# Designing a minibinder for a WYL domain-containing protein

The target is a WYL domain-containing protein from Hominiventricola filiformis.

Target sequence: MAAYAKATFGLYQGNKEKVHIQFPNSMCGVFIDRFGKDITFRPVNAEYSECAVDVNVSPQFFGWIFSLGKNVKVTRPVSVVEQMRKAAEEFVENY

Starting binder: MSEEEVERRINEAREKTRKGIKDMAEAIRSKKNYSPAEKRRMIRNFKREQLKVYGKAKDEILRRARREAANQ

A model of the two together, with the target as the first chain:
Amino acid sequence: MAAYAKATFGLYQGNKEKVHIQFPNSMCGVFIDRFGKDITFRPVNAEYSECAVDVNVSPQFFGWIFSLGKNVKVTRPVSVVEQMRKAAEEFVENY
Amino acid sequence: MSEEEVERRINEAREKTRKGIKDMAEAIRSKKNYSPAEKRRMIRNFKREQLKVYGKAKDEILRRARREAANQ
């Protein structure tokens, strides 16, 4: 039980999700830097690729995605996509 | 759509594919923490997958043109 509890608490507290992030091919270095060299990329089309990564879904994660610009987006799961959309709508309401 | 339009869309897809491979390769090459062998492997694997995506895009352009011709 101690090893199980340590792994749970030491690894993750909150909404850990596997998310899919789509980005322009030129930006793959950003994702390598954040998630390490074991990350895999799959082309979506000629201009964009996608990676699947484990993240703690949080306002900080949303902020990081927003900071990368309009050409980077979370594509799955649908629940996280909806959270991203709601976060963006709330920011628009401030201005 | 006309044969000229089909050719134009295929050429555009091919050129975008070439640029996409170049952009990814440049981004990978810029990483100082990867060995040259790791970089070559990553670029080769990505190029292979990107060419499959191009092939599917080309096939879809051709299928759409055939459907449109059949509906005239």

Every structure and outcome here is a computed prediction, with nothing measured in a lab.

## Helix 2

Problem: What happens when the starting binder, our first reference, takes Phe46 to Asn and Gln50 to Met?

Solution: Predicted affinity is much lower. Both original residues rest against target Pro43, but the variant cannot be placed reliably. Losing an aromatic ring may hurt, though Phe46 is not changed alone.

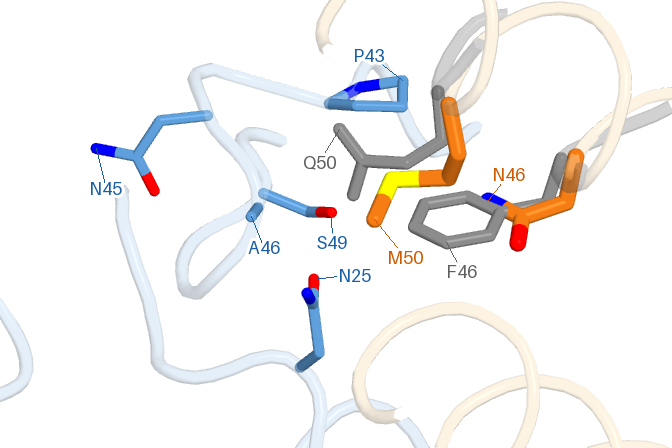
Phe46 to Asn and Gln50 to Met near target Pro43 and Asn45, with old side chains gray, new ones orange and target residues blue. These views use one predicted model apiece and draw its polar contacts as dashes; the description keeps to bonds found in a majority of the models.

Problem: What does Gln50 to Met do alone?

Solution: It lowers predicted affinity. Methionine keeps the contact with target Pro43 and reaches Ala46, but cannot make glutamine's hydrogen bond to the backbone of target Asn45. In this setting, the packing apparently does not repay that loss.

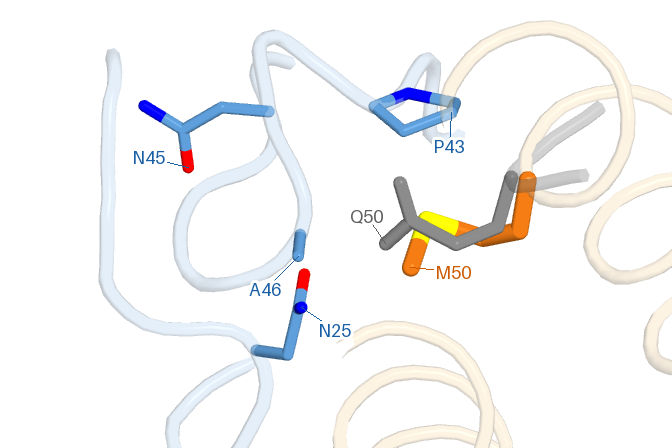
Gln50 to Met beside target Pro43, Asn45 and Ala46.

Problem: How does Glu38 to Asp fare?

Solution: Predicted affinity is lower. The salt bridge with target Lys37 becomes simple packing, probably because aspartate is shorter. Binder Met42 picks up target Ile32, while binder Lys31 loses target Gly29.

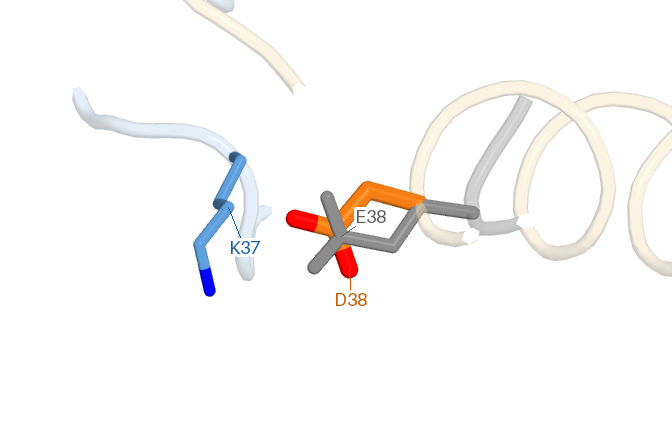
Glu38 to Asp beside target Lys37.

## The faces of both helices

Problem: What follows from Lys16 to Leu with Glu49 to Asp?

Solution: The variant has much lower predicted affinity. Binder Lys16 only grazes target Ala46 and Glu47, whereas leucine settles against Glu47. Binder residue 49 meets target Pro43 either way. These contacts do not explain the drop.

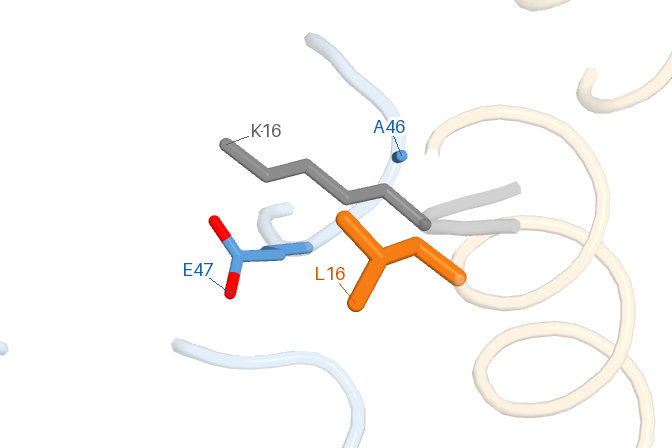
Lys16 to Leu near target Ala46 and Glu47.

Problem: What about Gly20 to Gln with Phe46 to Tyr?

Solution: Predicted affinity is far lower, and no dependable complex emerges. Binder Gly20 lies near target Asn25 and Ala46, and binder Phe46 against target Pro43. Both changes add bulk and polarity, so either might crowd the interface.

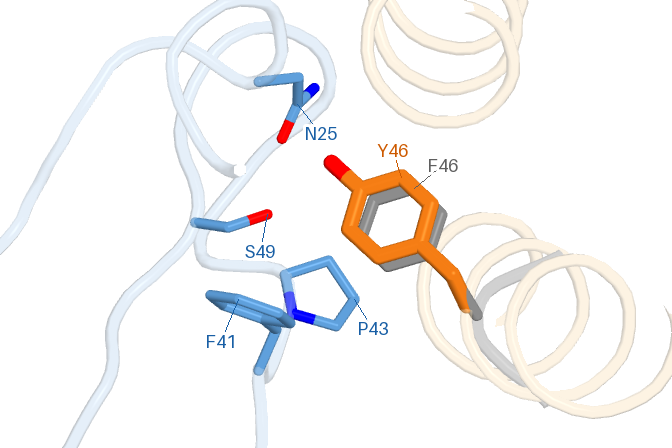
Phe46 to Tyr, laid onto the reference's pose, near target Phe41 and Pro43.

Problem: What is the effect of Met24 to Asp?

Solution: Predicted affinity is much lower. Methionine nestles against target Asn25, Cys28 and Phe41, while the variant's placement is uncertain. A short, charged side chain probably suits this largely nonpolar patch poorly. The starting binder remains the reference.

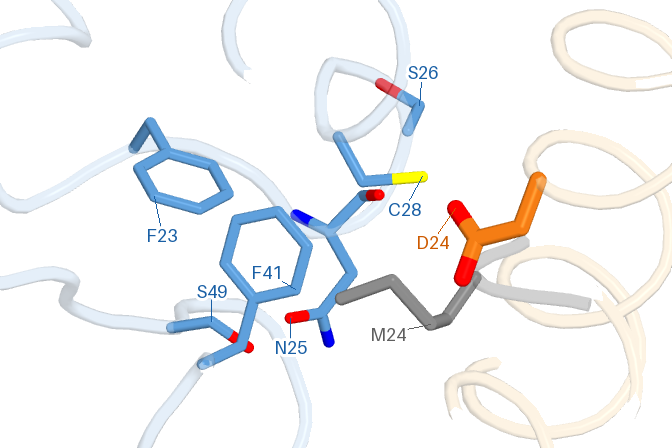
Met24 to Asp among target Asn25, Cys28 and Phe41.

## The loop and helix 1

Problem: How does Tyr34 to His affect the design?

Solution: Predicted affinity comes out lower. In the binder's loop, tyrosine lies against target Ile32 and Lys37 and hydrogen bonds to the Lys37 backbone. Histidine keeps only the Lys37 packing, and a new contact between binder Met42 and target Ile32 seems not to compensate.

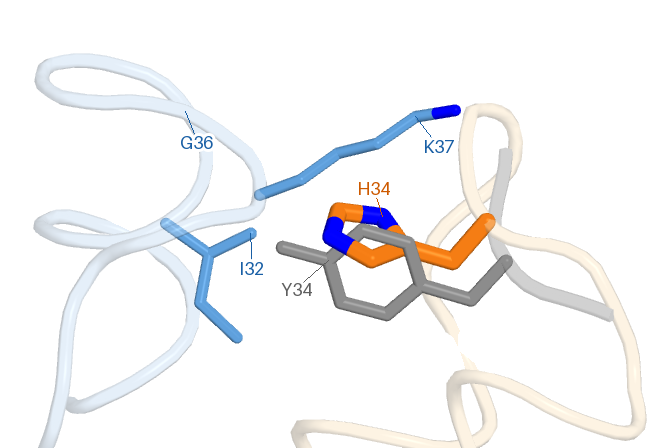
Tyr34 to His beside target Ile32 and Lys37.

Problem: What comes of Gly20 to Glu with Asp23 to Ser?

Solution: This pair gives far lower predicted affinity and no trustworthy arrangement. Binder Asp23 normally leans on target Asn25 and Ser26. As with glutamine, a long side chain at binder position 20 may lack room, but the two changes cannot be separated.

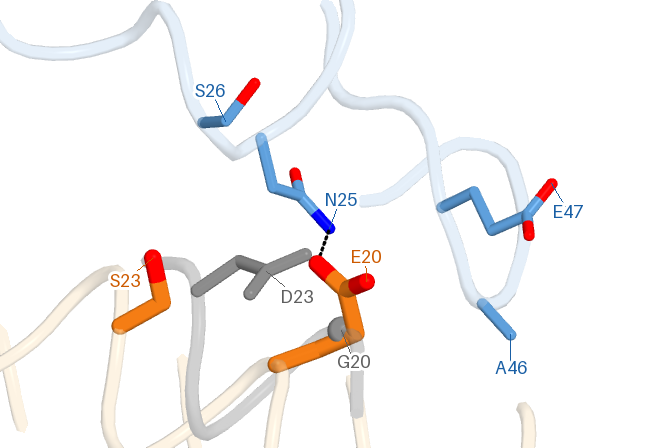
Gly20 to Glu and Asp23 to Ser near target Asn25, Ser26 and Ala46.

Problem: What does Ala27 to Pro do?

Solution: Predicted affinity is higher, and this variant becomes the reference. Alanine only brushes target Asn25, Ser26, Cys28 and Gly29, whereas proline sits against Ser26 and Cys28. Binder Gly20 also gains a backbone hydrogen bond to target Asn25. Proline often disrupts helices, but here its compact ring appears to improve the fit.

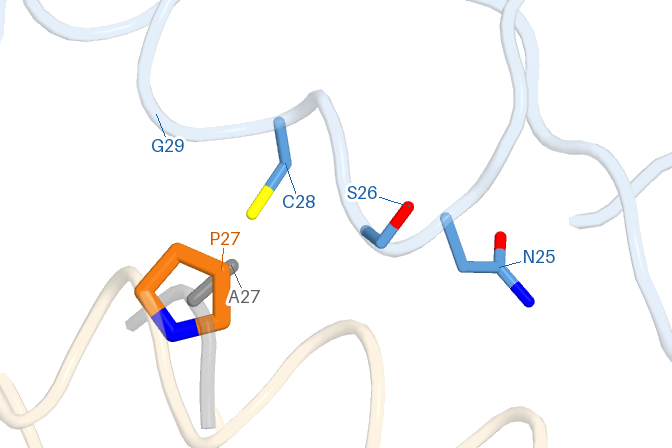
Ala27 to Pro beside target Ser26 and Cys28.

Problem: With Pro27 in place, how does Tyr34 to Lys compare?

Solution: Predicted affinity is about the same, so tyrosine stays. Lysine loses target Ile32 but still lies along target Lys37 and hydrogen bonds to its backbone. An aromatic ring seems dispensable here.

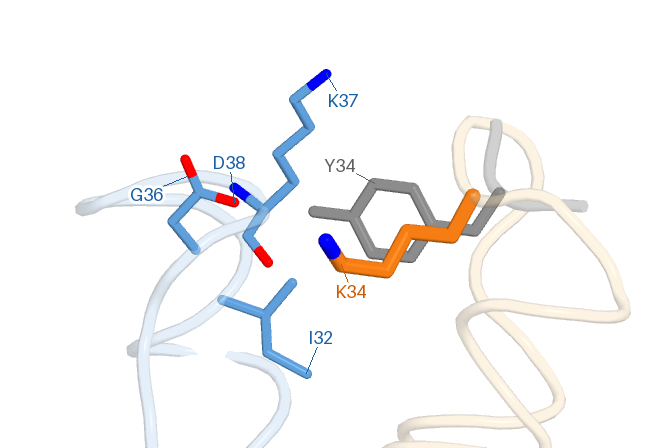
Tyr34 to Lys near target Ile32 and Lys37.

Problem: What results from Met24 to Tyr?

Solution: The change leaves predicted affinity much lower. Tyrosine touches target Cys28 and Phe41 but not Asn25. Binder Gly20 loses its hydrogen bond, and binder Pro27 loses target Ser26 and Cys28. The rigid ring may push helix 1 away where flexible methionine fits.

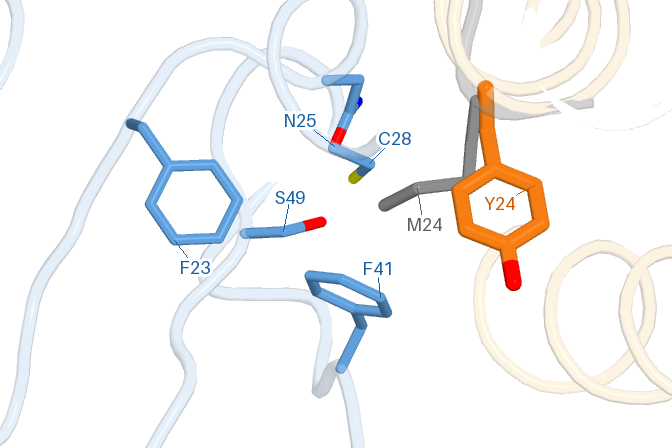
Met24 to Tyr among target Asn25, Cys28 and Phe41.

Problem: What if Asp23 to Ser accompanies Pro27 to Ala?

Solution: Predicted affinity is far lower. Serine makes only glancing contact with target Asn25, Ser26 and Ala46, and alanine keeps Ser26 but loses Cys28. Binder Gly20, Gln50 and Val53 lose their links to target Asn25 or Asn45, although binder Arg41 gains a salt bridge with target Asp38 and binder Phe46 reaches target Phe41. Undoing the proline probably accounts for part of the drop.

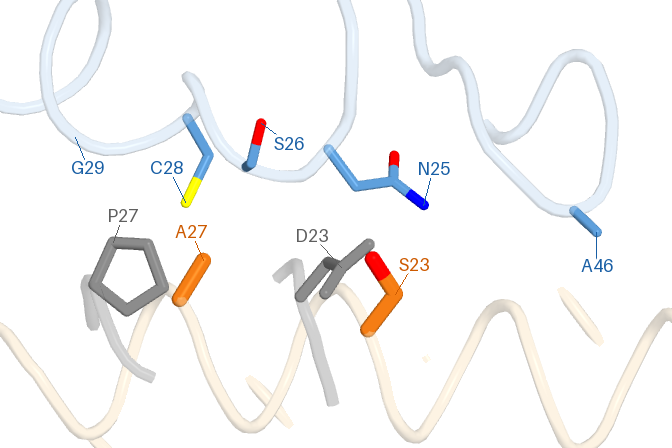
Pro27 to Ala and Asp23 to Ser near target Asn25, Ser26 and Cys28.

Problem: How does Tyr34 to Trp perform?

Solution: Predicted affinity is essentially unchanged, and the reference stands. Tryptophan covers target Ile32 and Lys37 without the hydrogen bond. Binder Met42 gains target Phe41, while binder Gly20 loses its bond and binder Lys31 loses target Gly29. Taken with lysine and histidine, this suggests that position 34 can spare either the Ile32 contact or the hydrogen bond, but not both.

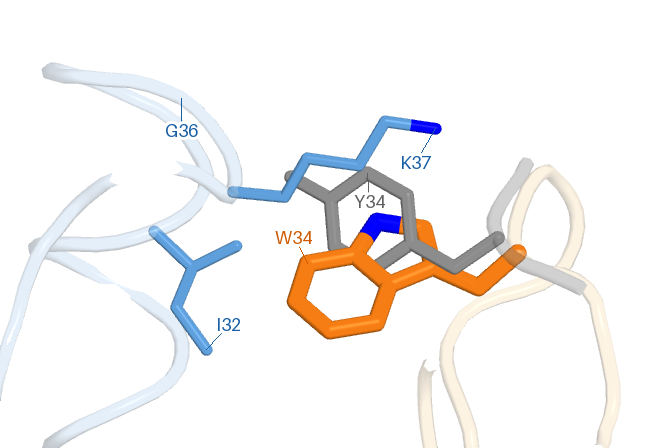
Tyr34 to Trp beside target Ile32 and Lys37.

## Both helices and the loop between them

Problem: What happens with Glu38 to Ala and Gln50 to Arg?

Solution: Predicted affinity is much lower, with no convincing placement on the target. In the reference, binder Glu38 touches target Lys37, and binder Gln50 meets target Pro43 and the Asn45 backbone. Removing the acid or adding a long, positive side chain could be responsible.

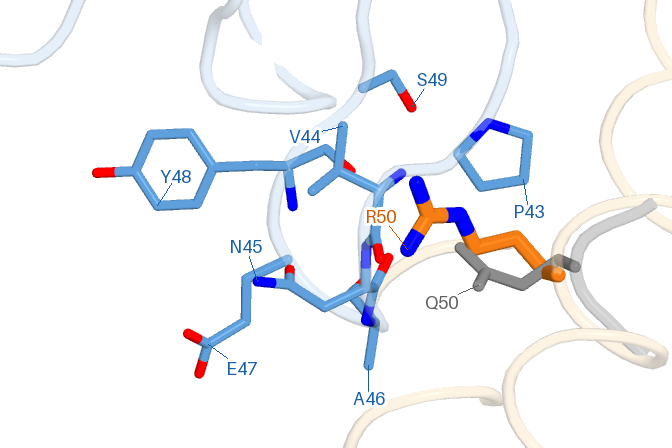
Gln50 to Arg, laid onto the reference's pose, near target Pro43, Asn45 and Ala46.

Problem: Where do Asp23 to Gln and Met24 to His leave the design?

Solution: Its predicted affinity is lower. Glutamine preserves the contacts with target Asn25 and Ser26, but histidine holds only Cys28, giving up Asn25 and Phe41. Binder Phe46 now reaches target Phe41, and binder Gly20 loses its hydrogen bond. The contacts make histidine the likelier cause, though neither change is tested alone.

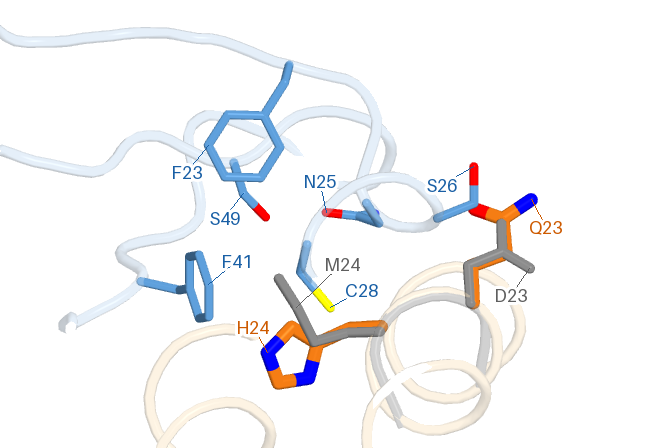
Met24 to His and Asp23 to Gln near target Asn25, Ser26, Cys28 and Phe41.

Problem: What do Asn33 to Ile and Gln50 to Met do together?

Solution: Predicted affinity is higher, and both changes are kept. Binder Asn33 has no lasting contact, whereas isoleucine rests on target Lys37, plausibly along its hydrocarbon stem. Methionine again trades the bond to target Asn45 for packing on Ala46, while keeping Pro43, and binder Gly20 loses its bond. Met50 alone lowered predicted affinity earlier, which points toward Ile33. However, Pro27 is now present too, so the credit remains unsettled.

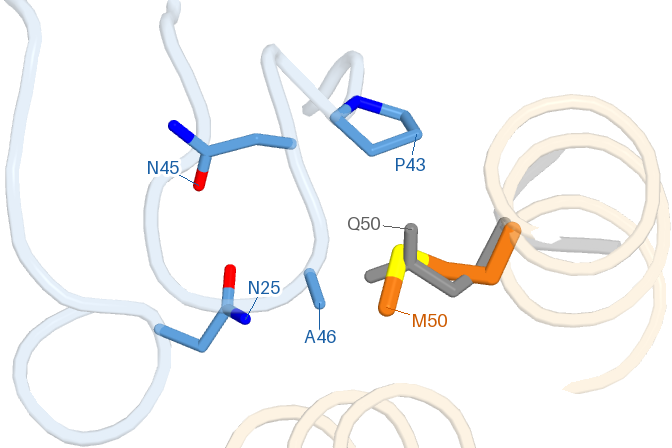
Gln50 to Met beside target Pro43, Asn45 and Ala46.

## The whole interface

The best design carries Ala27 to Pro, Asn33 to Ile and Gln50 to Met. Its predicted affinity is much higher than the starting binder's, and its interface is modelled with confidence.

Final binder: MSEEEVERRINEAREKTRKGIKDMAEPIRSKKIYSPAEKRRMIRNFKREMLKVYGKAKDEILRRARREAANQ

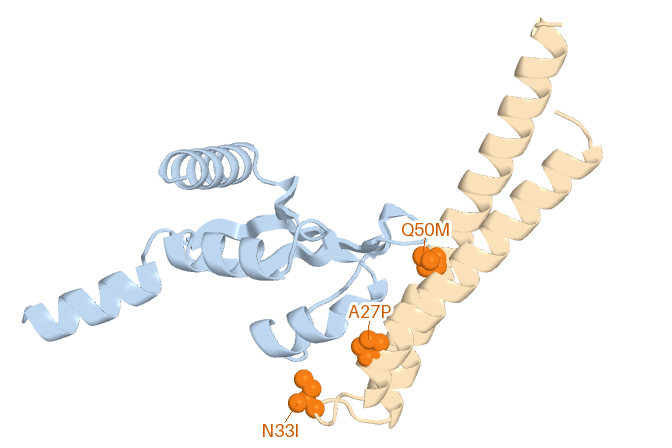
The final complex, with the target pale blue, the binder pale orange and side chains that differ from the start as orange spheres.

In helix 1, the predictions favor flexible, nonpolar Met24 against target Asn25, Cys28 and Phe41, and compact Pro27 against Cys28. They argue against aspartate or tyrosine at binder position 24, and possibly histidine. Binder Gly20 and Asp23 seem worth keeping, though they are changed only in pairs.

Around target Lys37, the favored design has nonpolar Ile33, a long side chain at 34 (tyrosine, lysine or tryptophan rather than histidine), and glutamate at 38 rather than the shorter aspartate. Binder Lys31 keeps its salt bridge with target Asp33, but is never varied.

In helix 2, binder Phe46, Glu49, Met50 and Val53 gather around target Pro43. The predictions favor Met50 only alongside Pro27 and Ile33, and give no support to the paired changes that put asparagine or tyrosine at 46, aspartate at 49 or arginine at 50.